Designing a minibinder against the pEK499-p136 HEPN domain-containing protein

The target was the pEK499-p136 HEPN domain-containing protein from the Parcubacteria group.

Target sequence: MDKDNFFIKSQIESNIRGIVQLINTGVFGADVLRVFREPVFVSIALKLNDLLQKFDRLGHRIVFNEDISVSDVDITELTRRVRNAICHLDSHENILDEESQIKFVFNIMVGKVPNAIVIDGKSYGAEYEDDVAFFYGEYRIYLKRHIIRLIQESKEIYKKLYNRELHL

Starting binder sequence: GFRKTLQSDTGEITIDIDADDMEEVKLKVETDEDGKIVKVEVYIKWEEDGILKEVEITIIYIKNPGSSN

Every structure and outcome here was computed by a structure prediction model, and no binding was measured.

The first variant, Ile62Arg, was predicted to leave binding about the same, so the starting design remained the incumbent, the best design so far. In a binder loop, Ile62 had packed against target Ile95 and Lys103. Arginine packed against target Gln101 instead and brought its positive charge near Lys103. The backbone hydrogen bond to Gln101 survived, and may have mattered more than the side chain.

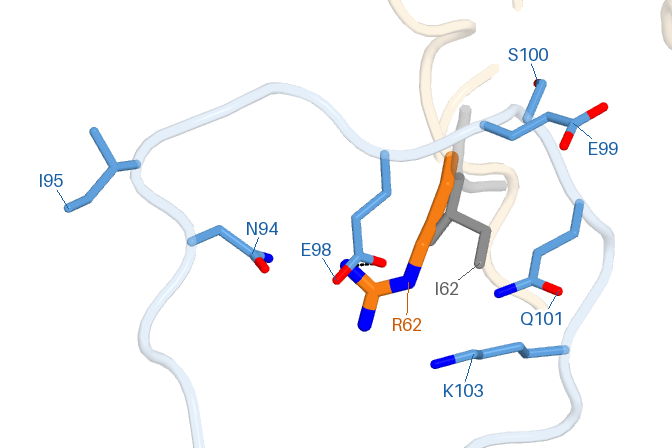
Ile62Arg near target Ile95, Gln101 and Lys103, with the old side chain in gray, the new one in orange and target residues in blue. The close-ups each come from a single predicted structure, whose polar contacts are dashed; the text follows the consensus of the predictions, so the two can differ.

Ile17Trp was strongly disfavored by the calculation and was dropped. In the binder's second strand, Ile17 had rested against target Ala116. Tryptophan reached Val113 as well, and binder Ile13 and Ile15 gained packing on target Ile117, but the backbone hydrogen bond from binder Asp16 to Ala116 disappeared. The bulky indole probably pushed the paired backbones apart, a cost that extra packing did not repay.

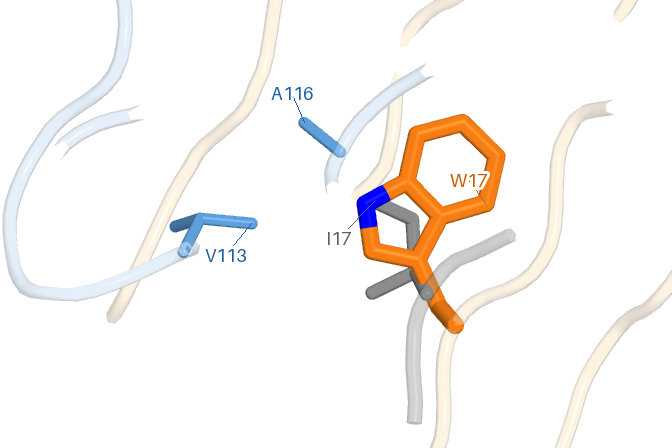
Ile17Trp beside target Val113 and Ala116.

Thr14Ile made no appreciable difference to the prediction and was not kept. Both residues held this part of the second strand to target Val118 through a backbone hydrogen bond. Nearby packing shifted toward target Ile117 and Met109 and away from Ile102. Threonine and isoleucine are both beta-branched and suit strands, which may explain the even exchange.

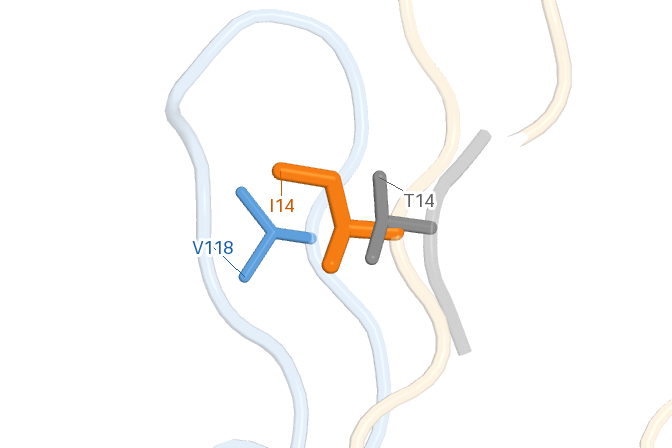
Thr14Ile beside target Val118.

The calculation was indifferent to Tyr61Ser, and the incumbent stood. In the binder's fifth strand, the tyrosine had packed against target Ile102, whereas the small serine only grazed Ile102 and Gln101. The tyrosine's contact evidently offered little net advantage.

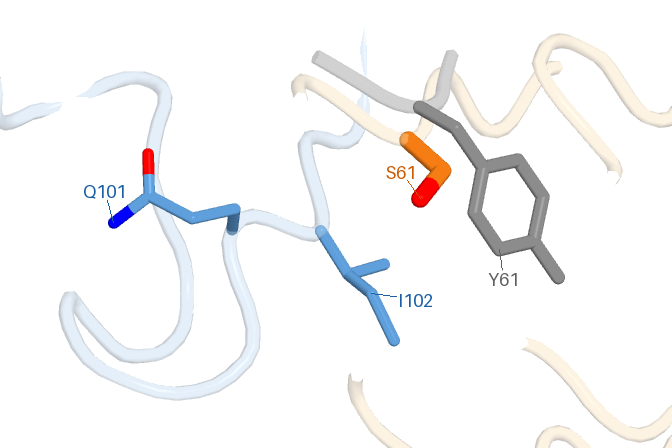
Tyr61Ser near target Gln101 and Ile102.

Ile37Val came out level with the incumbent and was set aside. Neither side chain made a steady contact with the target from this binder loop. Elsewhere, binder Glu12 lost a backbone hydrogen bond to target Asp120 and binder Ile13 left target Ile102, suggesting that these contacts were dispensable.

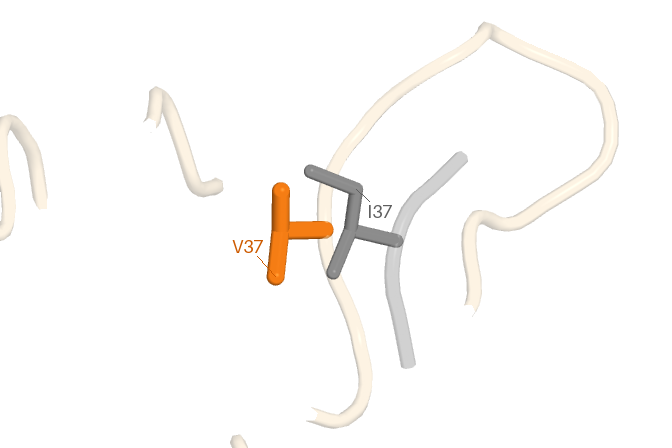
Ile37Val, with no target residue close enough to be drawn.

Ile15Thr was predicted to weaken binding and was rejected. The isoleucine, in the second strand, had only brushed target Ala116. Threonine formed a hydrogen bond to that residue's backbone, but binder Asp16 lost its own backbone bond there, as it had with Ile17Trp. Binder Ile13 also moved from target Ile102 to Ile117. The new hydroxyl may have competed with the regular strand pairing, so an added hydrogen bond need not be a gain.

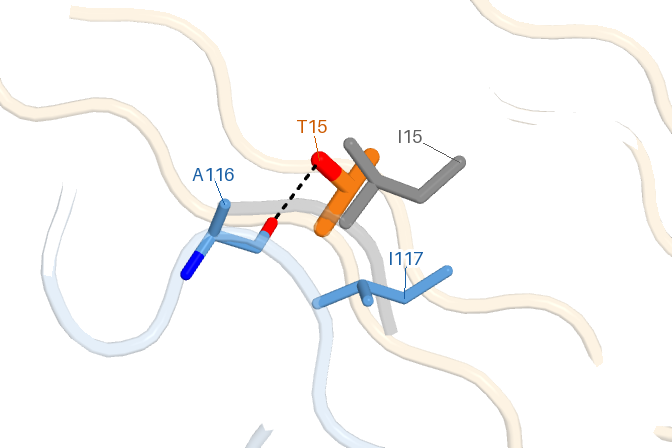
Ile15Thr beside target Ala116 and Ile117.

With Tyr43Phe, predicted binding was essentially unchanged, and tyrosine stayed. Either ring, projecting from the binder's fourth strand, packed against Arg34 on a target helix. Aromatic faces suit the flat, charged end of arginine, and the hydroxyl appeared unnecessary for this contact.

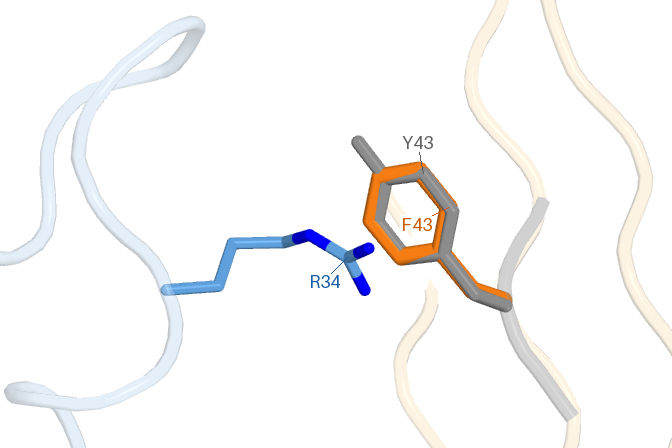
Tyr43Phe beside target Arg34.

Val55Tyr was far inferior by the score and was discarded. Valine in the fifth strand had packed against target Val113. Tyrosine gave up that contact and lay against Met109 and Ala116 instead. The site seemed to suit a compact hydrophobic group, with a large ring unable to fit where the valine had been.

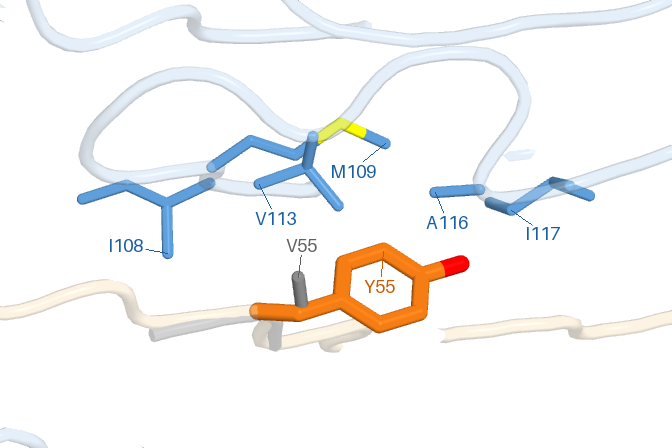
Val55Tyr among target Ile108, Met109, Val113, Ala116 and Ile117.

Glu56Ser was neither favored nor disfavored, leaving the incumbent in place. This fifth-strand glutamate had formed a salt bridge with target Arg34 and packed against Ile108, and serine retained only the backbone hydrogen bond to Ile108. However, binder Glu24 now formed a salt bridge with Arg34, despite nearing the like-charged target Asp31, and binder Tyr43 also hydrogen-bonded to the arginine. These replacements may have covered the loss.

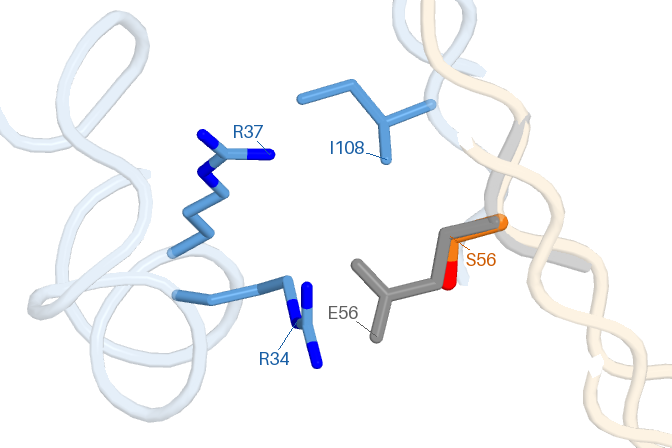
Glu56Ser near target Arg34, Arg37 and Ile108.

Tyr61Arg had little effect on computed binding and was not adopted. The arginine made only glancing contact with target Ser100, Gln101 and Ile102, and binder Leu52 lost its packing on target Ala30. As with serine, giving up the tyrosine's contact with Ile102 carried no evident penalty.

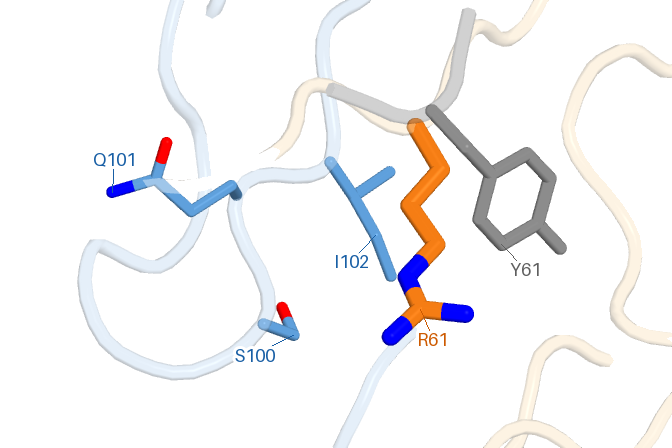
Tyr61Arg near target Ser100, Gln101 and Ile102.

Leu52Phe roughly tied with the incumbent, which was retained. Leucine in the fifth strand had packed against Ala30 in a target loop, while phenylalanine merely skimmed target Val110. The Ala30 contact had also vanished in the neutral Glu56Ser and Tyr61Arg variants, so it probably contributed little.

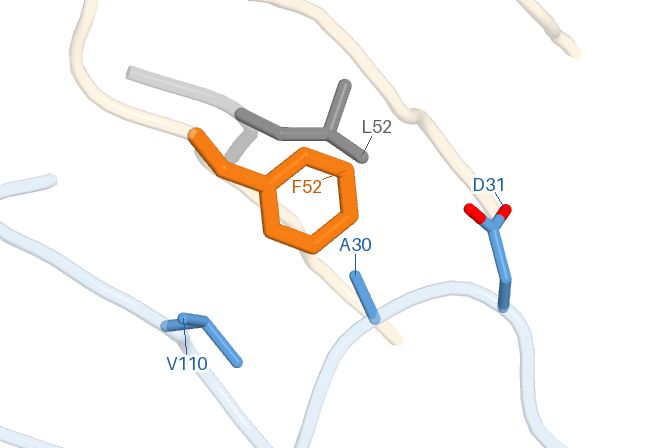
Leu52Phe near target Ala30, Asp31 and Val110.

For Trp46Phe the calculation showed no clear preference, and the mutation was not carried forward. The smaller ring preserved the fourth strand's packing on target Val113, so the full indole seemed unnecessary. Binder Ile13, Ile15 and Ile59 all gained contact with target Ile117, and binder Leu52 left target Ala30, without net effect.

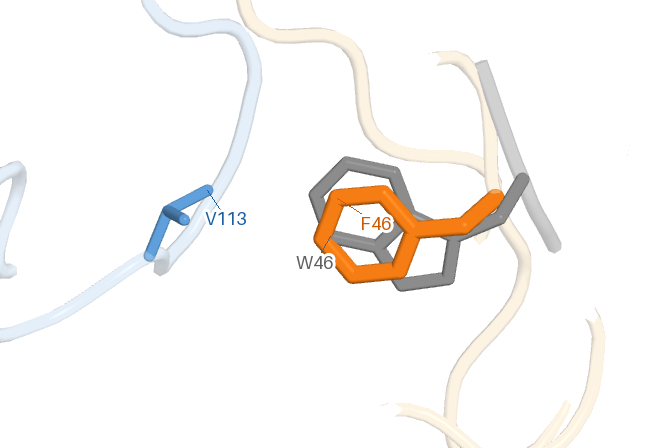
Trp46Phe beside target Val113.

Lys63Pro left the prediction much as it was and was passed over. The lysine, in the loop after the fifth strand, had no steady target contact, and proline only just reached target Gln101. Proline lacks a backbone hydrogen bond donor, but it was probably tolerated because it lay beyond the paired segment.

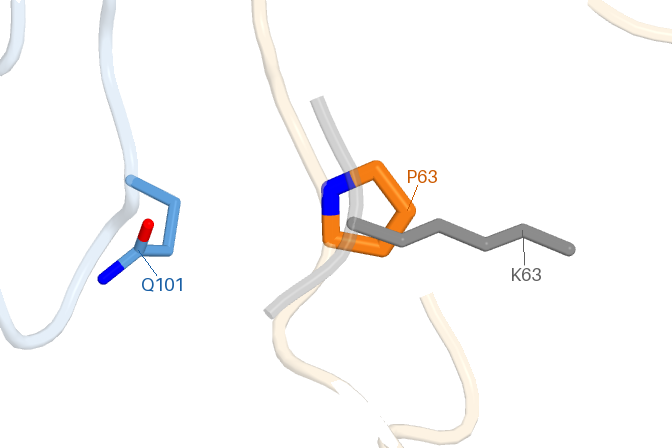
Lys63Pro near target Gln101.

Tyr61Phe was predicted to strengthen binding and became the new incumbent. Phenylalanine packed against target Ile102 just as tyrosine had, so the contacts alone did not explain the gain. One reading, consistent with the neutral serine and arginine variants, was that the ring helped while tyrosine's polar hydroxyl offset that help. Only phenylalanine offered a wholly nonpolar partner for Ile102.

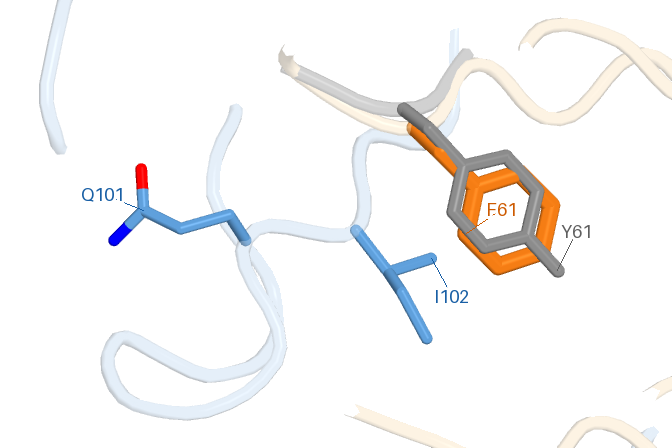
Tyr61Phe beside target Gln101 and Ile102.

Glu12Ile, made on the design carrying Phe61, did not shift predicted binding appreciably and was left out. This second-strand position hydrogen-bonded to target Asp120 through its backbone with either side chain, so the glutamate's charge appeared unimportant. Binder Thr10 gained packing on target Gln101, with no evident benefit.

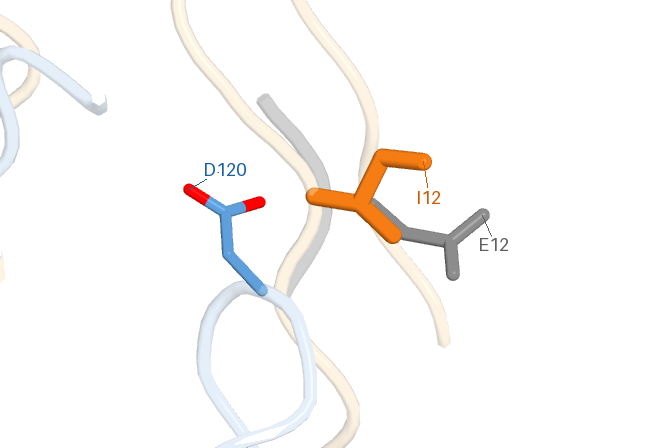
Glu12Ile beside target Asp120.

Leu6Phe was favored by the calculation and joined Phe61 in the incumbent. Neither leucine nor phenylalanine made steady contact with the target from the binder's first strand. Elsewhere, binder Thr10 gained packing on target Gln101 and binder Ile13 on target Ile117, while binder Glu12 lost its hydrogen bonds to target Asp120. Both new contacts had also appeared in neutral variants, so they did not account for the gain. The ring may have acted indirectly, through the binder's own packing.

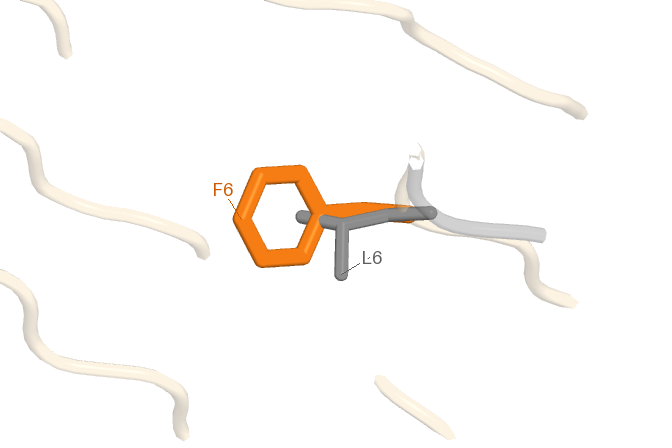
Leu6Phe, with no target residue close enough to be drawn.

Ile57Gln was predicted to diminish binding, so the incumbent kept its isoleucine. Both side chains packed against target Asn107 and Ile117 from the middle of the fifth strand. With glutamine, binder Ile15 and Ile59 gained contact with Ile117 while Ile13 lost it, and binder Glu56 lost a salt bridge to target Arg37. Placing a polar amide against hydrophobic Ile117 was probably costly, although the lost salt bridge may have contributed.

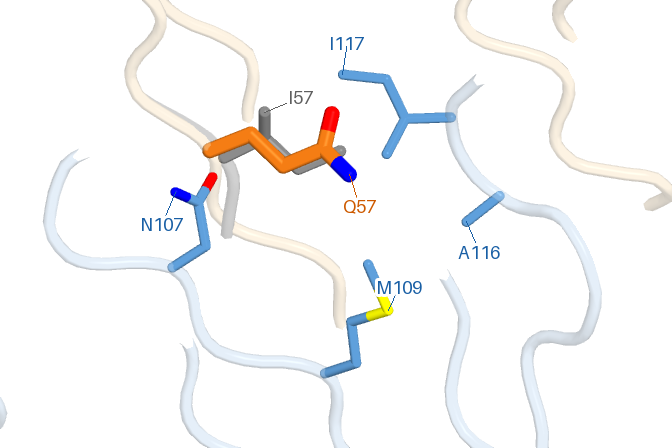
Ile57Gln among target Asn107, Met109, Ala116 and Ile117.

The best design overall was therefore Leu6Phe + Tyr61Phe. It was superior to the start by the score, and its interface was predicted with confidence.

Final binder sequence: GFRKTFQSDTGEITIDIDADDMEEVKLKVETDEDGKIVKVEVYIKWEEDGILKEVEITIIFIKNPGSSN

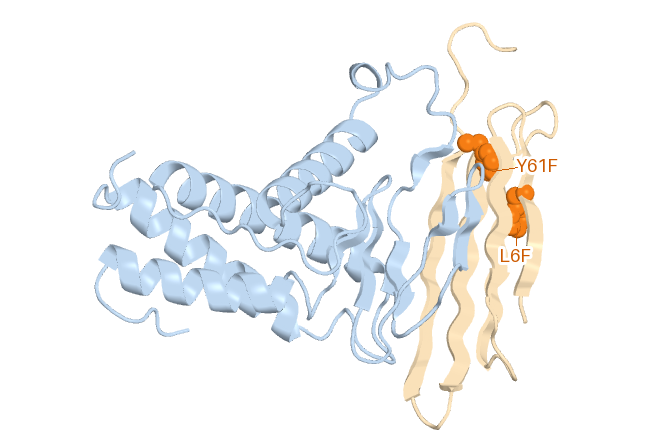
The final complex, with the target in pale blue, the binder in pale orange and the side chains at Leu6Phe and Tyr61Phe as orange spheres.

For this target, the predictions favored a binder that paired its strands with two stretches of target backbone. Binder residues 54, 56, 58, 60 and 62 hydrogen-bonded to target Val110, Ile108, Val105, Lys103 and Gln101, respectively, while binder residues 14 and 16 paired with target Val118 and Ala116. Around these, the predictions favored aliphatic side chains at binder positions 15, 17, 55 and 57, near target Val113, Ala116 and Ile117. They also favored phenylalanine at binder position 61, against target Ile102, and at position 6, away from the interface.

Either aromatic residue tried served at binder positions 43 and 46, against target Arg34 and Val113. The final model also had salt bridges from binder Glu54 and Glu56 to the target's Arg34 and Arg37 patch, from binder Lys45 to target Asp31, and from binder Lys53 to target Glu129. Of these binder residues, only Glu56 was varied, and it was replaceable. The calculation disfavored large rings at binder positions 17 and 55, polar side chains at 15 and 57, and mutations accompanied by loss of the backbone bond between binder Asp16 and target Ala116.